User: A phenylalanine in a loop, close to a tryptophan and flanked by basic residues, marks this site on the WKF domain-containing protein from Pecora.

The target sequence, possibly a single domain, is: MDGLWKGRGSASPSPEEQRVLERKLKKERKKEARRRLREAGIAAAPSPAVKRSGAALALEYLCSWAQKREDWRFQKTRQTWLLLHMYDRDQVPDEHFPALLAYLEGLRGRARELTVQKAEALMRELDEAGAGTLPPGGTQRARQVLQLLS

The starting 92-residue minibinder is: GEEEFGEEGELDDEDEEIINAAYEKIAKAAVAKFKEFKSKKELLAFLKRQLKIIRGYYIEAAEEAGETEEEQFEDMVQYFAFNYPELWDKFQ

Structure prediction before any mutation:
């Protein structure tokens, strides 16, 4: 069934087209909900979107926190990005990792639990794989996280 | 939530700004009353009560993020602890 795409004239959208349509409808409903919040005085007018990579935004977030900038505020989306990519040295270079470790100390709740669990799972995988299969630095990062949060 | 940020298209910066504005209003109310709290438990109870009051105004954004009421409370606590660490650290 691999060649099922044949240039269709059908009214049925493909799964990809259906997801695109669903996203568009979702965005229209979201715009209406935001308008209601603004009319109720709960939310300020939104700023124009900034088109930057998730990595650049998350690393700026981390650096601003470490520098104690006055305009820094907690953002779940930036924290989540950091927690998802902290073992990828191409995305979170070594120069940023000490600040990230300091940041992790403030984690609370589910985010802290998952961070510890992920580090524990990584250490188990490294024990199973043996010494010669490790990327340099991944083991060190996981060990540092466990030493800090355990 | 497993893929809350990566390639997610559900929560964007505008939604987070709305949610964080609500958290900041609650945080400022807690700061204004900080001397009245005798324990971290009283602070947390205040944050939870205020979050229930304001949640109805931004329910659409909260549903978009897929968060339960308890998950929002954890995020509110995280917001307060990171933005007001000196006050947060005054209690055991």
């Amino acid at each position: 069934m691999d060649g099922l795409w044949k240039g269709r004239g059908s009214a049925s959208p493909s799964p990809e087209e259906q997801r695109v349509l669903e996203r568009k409808l979702k965005k229209e409903r979201k715009k209406e909900a935001r308008r209601r919040l603004r009319e109720a005085g709960i939310a300020a007018a939104p700023s124009p979107a900034v088109k930057r990579s998730g990595a650049a935004l998350a690393l700026e977030y981390l650096c601003s926190w470490a520098q104690k900038r006055e305009d820094w505020r907690f953002q779940k989306t930036r924290q989540t990005w950091l927690l998802l990519h902290m073992y990828d040295r191409d995305q979170v270079p070594d120069e940023h990792f000490p600040a990230l470790l300091a940041y992790l100390e403030g984690l609370r709740g589910r985010a802290r639990e998952l961070t510890v669990q992920k580090a524990e799972a990584l250490m188990r995988e490294l024990d199973e794989a043996g010494a010669g299969t490790l990327p340099p630095g991944g083991t060190q990062r996981a060990r540092q996280v466990l030493q800090l949060l355990s | 939530g497993e893929e809350e940020f990566g390639e997610e298209g559900e929560l964007d910066d505008e939604d987070e700004e709305i949610i964080n504005a609500a958290y900041e209003k609650i945080a400022k109310a807690a700061v204004a009353k900080f001397k009245e709290f005798k324990s971290k438990k009283e602070l947390l109870a205040f944050l939870k009560r205020q979050l229930k009051i304001i949640r109805g105004y931004y329910i659409e954004a909260a549903e978009e993020a897929g968060e339960t009421e308890e998950e929002q409370f954890e995020d509110m606590v995280q917001y307060f602890a990171f933005n007001y660490p000196e006050l947060w650290d005054k209690f055991q």

How should I read what follows?

Model: All structures and binding effects here are inferred by computation, not observed. Every mutation is in the binder, and each mutant is built on, and compared with, the best design so far.

User: What is the expected affinity change for Q78A/F82L?

Model: A large decrease. In the starting design, binder F82 in helix 3 nestles against target W72, F74, Y103 and G106. Binder Q78 also rests on target F74 and hydrogen-bonds to the backbone of R108. The mutant cannot be placed reliably, so its contacts are unknown. Shrinking both side chains plausibly undermines their fit to this aromatic patch, though neither can be blamed individually.

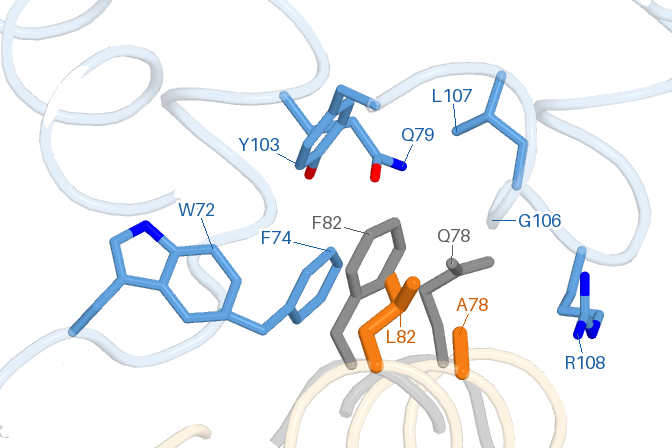
Q78A/F82L is laid onto the earlier pose near target W72, F74, Y103 and R108, with old side chains gray, new ones orange and target residues blue. In every panel, a dashed line is a polar contact in that particular model; the description keeps to bonds found in a majority of the models.

User: Is E16L predicted to be a stronger or weaker binder than the best design so far?

Model: Weaker. Binder E16, in helix 1, lies against target Q75 and T77, hydrogen-bonding to T77 and to the backbone of K76 and T77. Leucine only grazes T77, and binder L11 loses its hold on that threonine too. A hydrocarbon side chain cannot accept hydrogen bonds, which probably explains the loss.

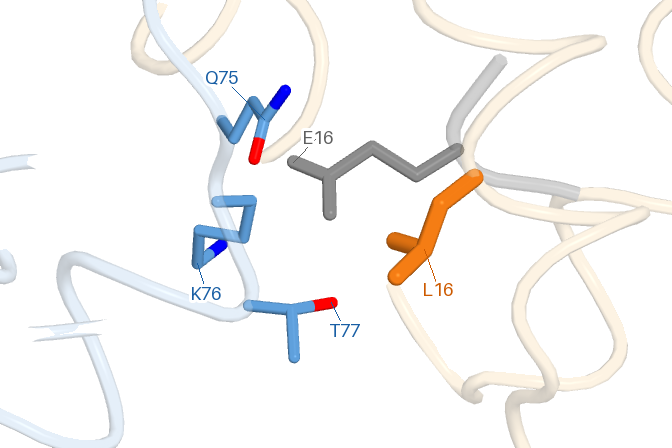
E16L is shown beside target Q75, K76 and T77.

User: Predict the consequence of G6I/E16D for target engagement.

Model: Probably no change. Aspartate keeps the carboxylate and the hydrogen bonds to target T77, although the bond to the K76 backbone goes. In the binder's N-terminal loop, G6 only brushes target L84, and isoleucine finds no lasting partner. The pose shifts, bringing binder E74 against target G109 and binder F82 against target W65, without net benefit. The starting design stays.

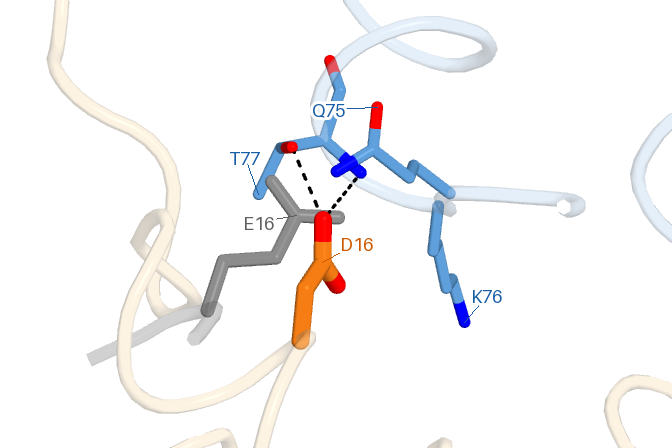
E16D is shown with target Q75, K76 and T77.

User: How is affinity expected to change with E74D?

Model: It increases. Binder E74, in helix 3, only skims target G109 and R110, whereas aspartate hydrogen-bonds to the R110 backbone. The shorter side chain seems to place its carboxylate better. Elsewhere, binder E17 gains hydrogen bonds to target S47, while binder L11 leaves target T77. E74D is carried forward.

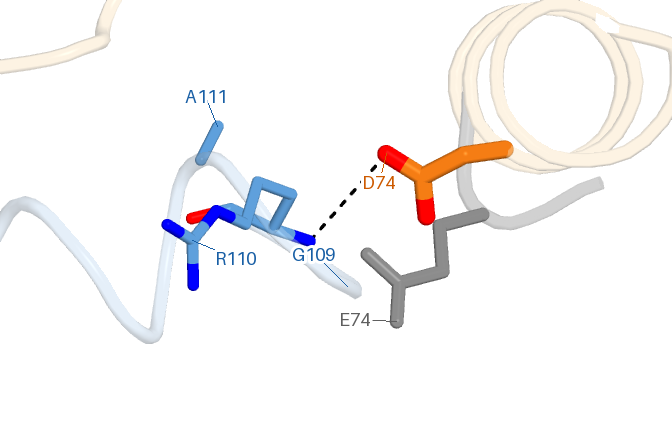
E74D is shown next to target G109, R110 and A111.

User: Should E16D/D89E bind more strongly or more weakly than that design?

Model: Neither; it is predicted to be about on par. Binder D16 again holds target T77 but lets go of K76. Binder position 89, in helix 4, has no regular partner with either acid. The salt bridges from binder E7 and E10 to target R23 and K26 disappear at no evident cost, and the mutant is not kept.

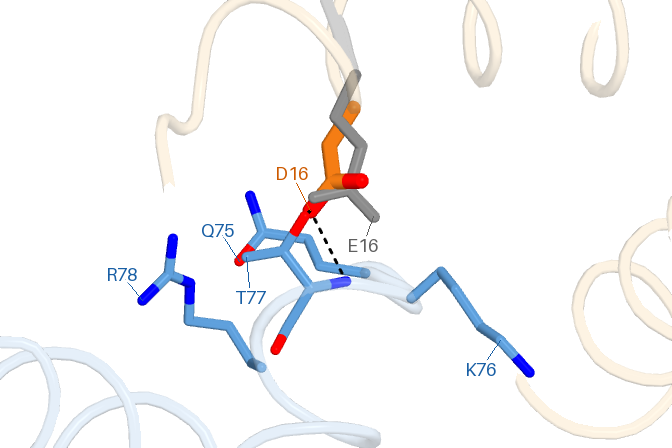
E16D is shown among target Q75, K76, T77 and R78.

User: What would E8W/Y58M do to target engagement?

Model: Probably nothing. Binder E8, in the N-terminal loop, rests on target W81; in a shifted pose, tryptophan lies against target K76, T77 and T80 instead. In binder helix 2, methionine gives up the packing of Y58 on target A33, R36 and L37. Salt bridges to target K26 and K31 also go. Gains and losses may cancel, and the E74D design remains in place.

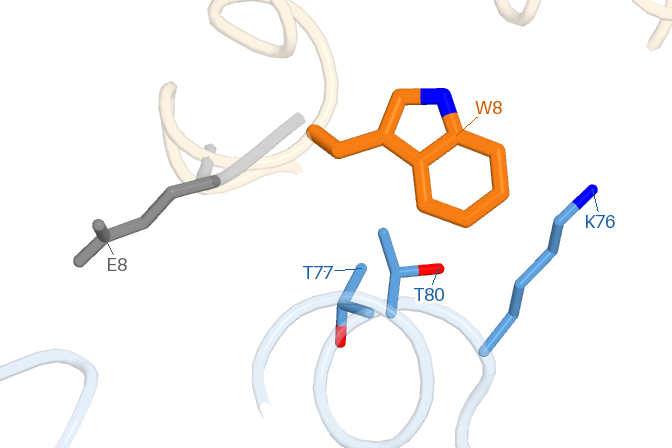
E8W is shown near target K76, T77 and T80, with the old binder laid onto the new pose.

User: What affinity change is expected for E17A/F82A?

Model: A large decrease. Binder F82 spans target W72, F74, Y103, G106 and L107, while alanine reaches only F74. In binder helix 1, A17 touches target P46 but cannot make the hydrogen bonds of E17 to S47. Binder Q78 also loses its packing on target R108. Both mutants that remove the F82 ring fare very poorly, which suggests the patch needs a large aromatic partner, although each carries a second mutation.

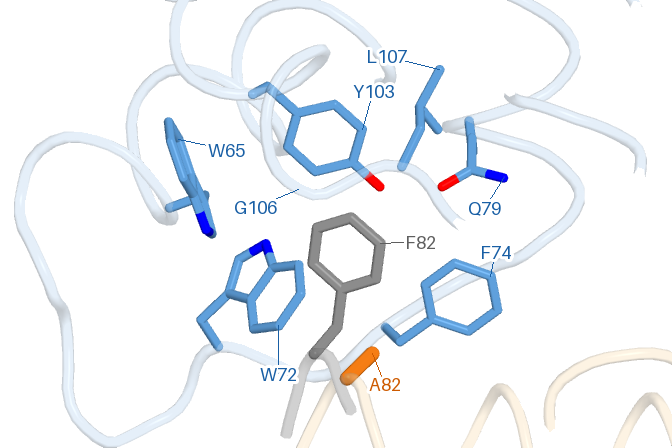
F82A is shown facing target W72, F74, Y103, G106 and L107.

User: Is D12S/Y57D modelled as stronger or weaker than the best design so far?

Model: Stronger. Binder D12, just before helix 1, gives up a salt bridge to target K31, and binder Y57, in helix 2, gives up packing on target A40 and I42. Neither replacement makes a steady contact, so the local changes do not explain the gain.

The pose shifts, however. Binder E3 and E67 form salt bridges with target R110 and K76, and binder L11 returns to target T77, while bridges to R23 and K26 are lost. The new placement may suit the site better. Both mutations are carried forward with E74D, and the credit cannot be split between them.

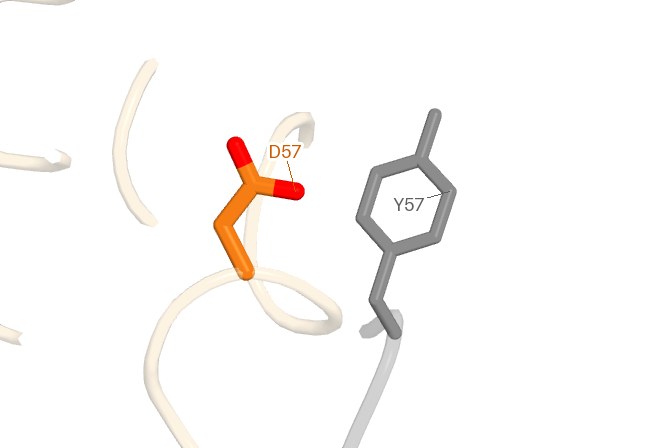
Y57D is shown with the old binder laid onto the new pose and no target residue close enough to draw.

User: What do you predict for engagement with E16D/I54S?

Model: Probably no change. In this pose binder D16 keeps the hydrogen bonds to target T77 and the K76 backbone, though it no longer leans on Q75. Binder position 54, in helix 2, has no consistent target contact before or after. Binder L11 picks up target K76, and binder E3 loses target R110. The mutant is not adopted.

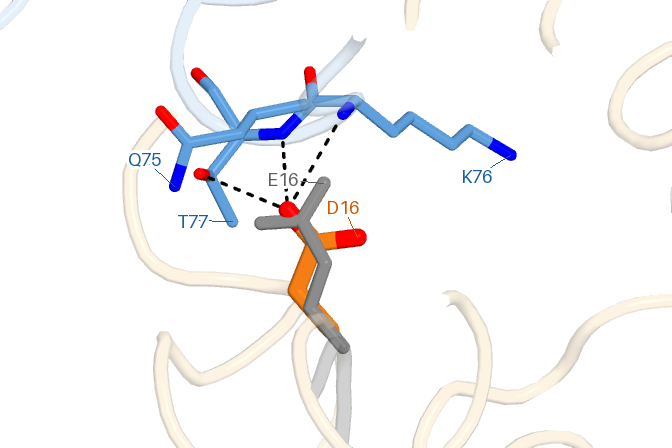
E16D is shown alongside target Q75, K76 and T77.

User: And the expected affinity change for E16D/E64S?

Model: None to speak of. Binder D16 again preserves the hydrogen bonds to target K76 and T77. Taken with the leucine result, this suggests that the carboxylate matters more than side-chain length. Binder E64, in helix 2, only brushes target K26 and K30, and serine still brushes K30, so there is little to lose.

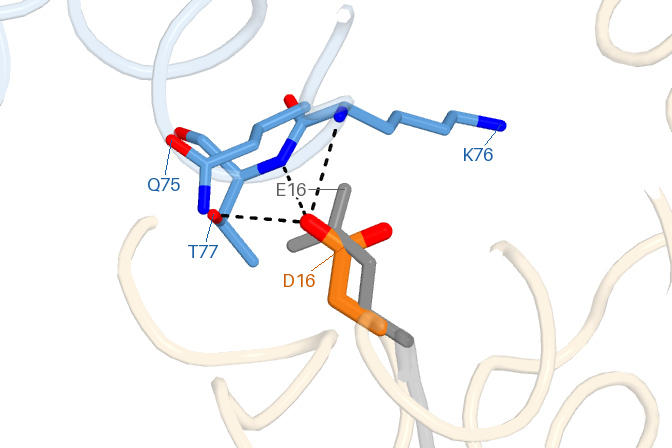
E16D is drawn with target Q75, K76 and T77.

User: Does A81S come out stronger or weaker than the best design so far?

Model: Neither; predicted binding is about the same. Binder A81, beside F82 in helix 3, has no steady target contact. Serine comes just within reach of target G106 and R108, but its hydroxyl gains no hydrogen bond to them, so it appears to add little.

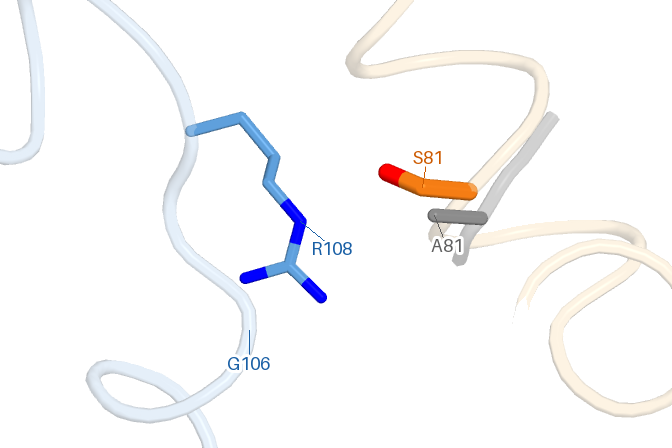
A81S is shown near target G106 and R108.

User: Predict how K48R/L87E affects engagement.

Model: Probably not at all. Binder K48 in helix 2 and L87 in helix 4 make no sustained contact with the target, and neither do their replacements. One mutation retains a positive charge and the other adds a negative one, apparently too far from any partner to matter.

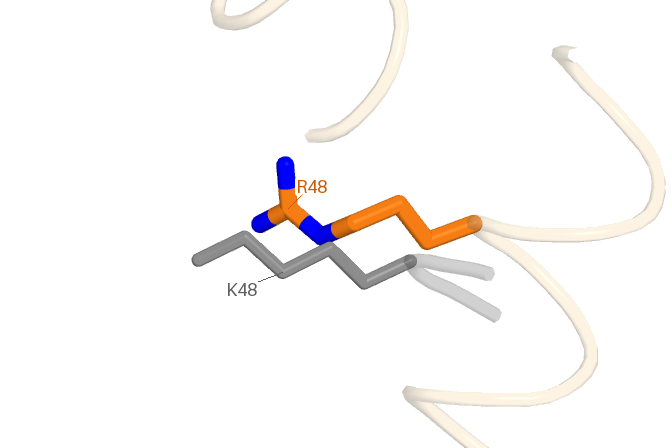
K48R is shown with no target residue near enough to draw.

User: What is the expected affinity change for E64S alone?

Model: Essentially none. The glancing contacts of binder E64 with target K26 and K30 vanish, as does the salt bridge from binder E3 to target R110. An acid that merely passes near lysines seems to contribute little, and even the E3 bridge looks dispensable.

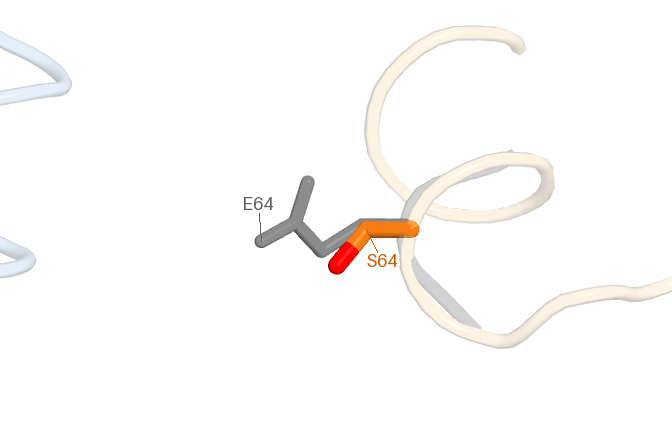
E64S is shown with the old binder laid onto the new pose and no target residue within drawing range.

User: Is E4D predicted to bind more strongly or more weakly?

Model: Neither. In the binder's N-terminal loop, both acids only graze target L114. A leucine offers a carboxylate no charge or side-chain hydrogen bond, so shortening the acid presumably has little to improve or disturb.

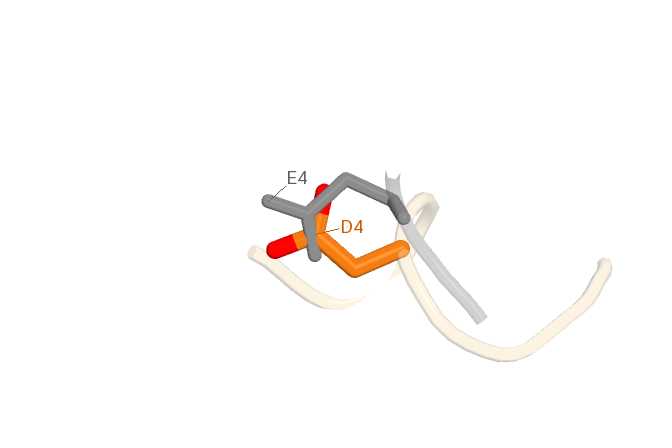
E4D is shown without any target residue close enough to draw.

User: What is the likely consequence of E8Q/N20D for engagement?

Model: Probably weaker engagement. Binder E8 packs against and hydrogen-bonds to target W81, and glutamine keeps neither contact. Binder N20, in helix 1, hydrogen-bonds to the backbone of target F74, which aspartate hardly reaches. The pose shifts, binder F5 leaves target L83 and L114, and binder E3 leaves target R110.

Asparagine can donate a hydrogen bond to a backbone carbonyl, while charged aspartate cannot. That, along with the tolerated E8W in an earlier pose, casts suspicion on N20D, but no mutant isolates it.

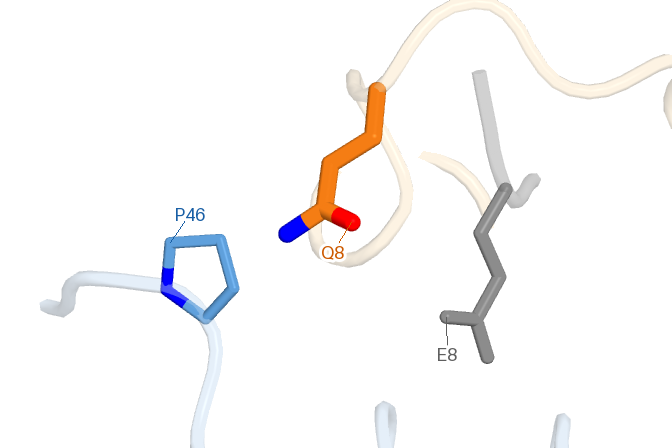
E8Q is shown near target P46, with the old binder laid onto the new pose.

User: How is L87E on its own expected to change affinity?

Model: Not appreciably. Binder position 87 has no stable target partner as leucine or glutamate. This agrees with K48R/L87E and suggests that it lies outside the interface.

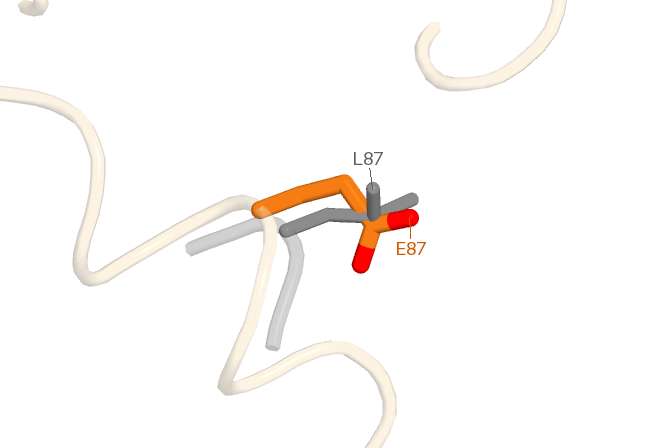
L87E is shown with no target residue close enough to appear.

User: Is W88E stronger or weaker than the best design so far?

Model: About on par, by prediction. Binder W88, in helix 4, only skims target R108, while glutamate forms a salt bridge with it. Binder Q78 also gains a hydrogen bond to the target G106 backbone. However, the shifted pose brings binder K40 near the like-charged R108, separates binder F5 from target L83 and L114, and breaks the binder E3 bridge to target R110. These changes may offset the new attraction.

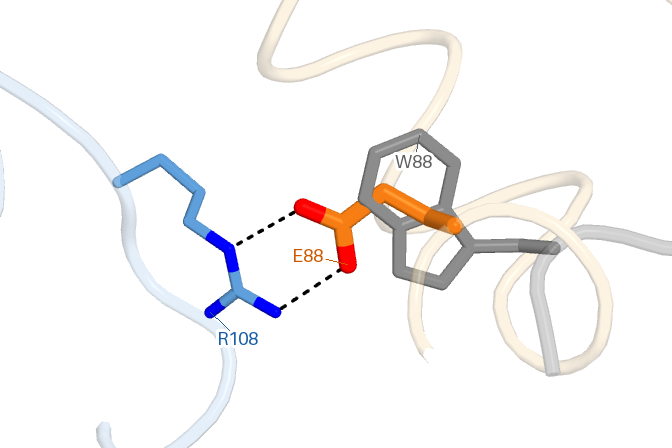
W88E is shown beside target R108.

User: Predict the effect of F5Y/E64S on target engagement.

Model: Probably no change. Binder F5, in the N-terminal loop, lies on target L83, L84, A111, L114 and T115. Tyrosine keeps this packing except at A111 and adds hydrogen bonds to T115 and its backbone. These may only repay the cost of taking a hydroxyl out of water. Binder S64 just brushes target K30, and that mutation is already neutral alone.

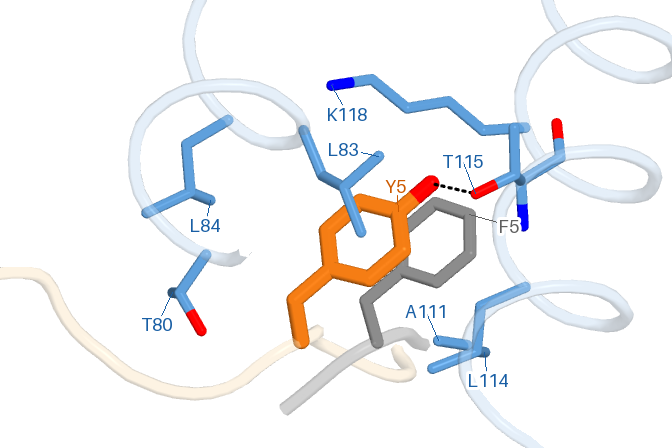
F5Y is shown among target L83, L84, A111, L114 and T115.

User: Which design is best overall?

Model: D12S/Y57D/E74D, which is predicted to bind better than the start and has a confidently modelled interface.

Its sequence is: GEEEFGEEGELSDEDEEIINAAYEKIAKAAVAKFKEFKSKKELLAFLKRQLKIIRGDYIEAAEEAGETEEEQFDDMVQYFAFNYPELWDKFQ

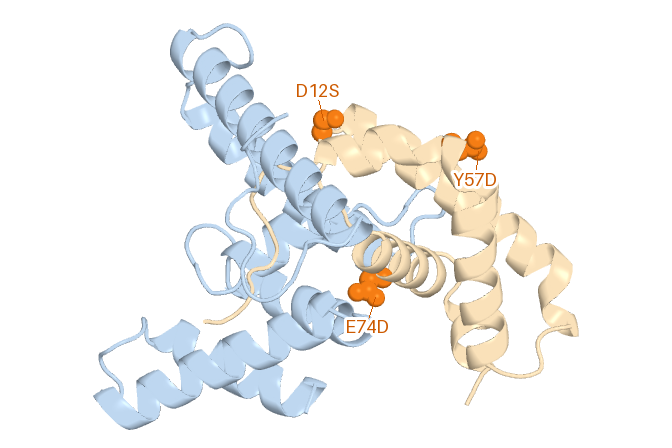
The final complex is shown with the target pale blue, the binder pale orange and the side chains that differ from the start as orange spheres.

User: What does this target want from a binder?

Model: The predictions favor a large aromatic residue at binder position 82, against target W72, F74, Y103, G106 and L107. Binder Q78 and Y79 pack on target F74 beside it. The target backbone takes polar partners: glutamate or aspartate at binder 16 for K76 and T77, asparagine at 20 and 83 for F74, and glutamine at 78 for R108. At binder 74, aspartate is favored over glutamate, and S12 with D57 is favored as a pair.

Phenylalanine or tyrosine at binder 5 fits the hydrophobic patch around target L83, L84 and L114. Binder acids meet the target's basic residues, with D13 on R78 and E67 and D75 on K76, but several outlying salt bridges come and go with little predicted effect.

The predictions argue against shrinking binder F82 and its neighbor Q78, putting leucine at 16, or combining E8Q with N20D. They also show that an added salt bridge or hydrogen bond need not improve binding.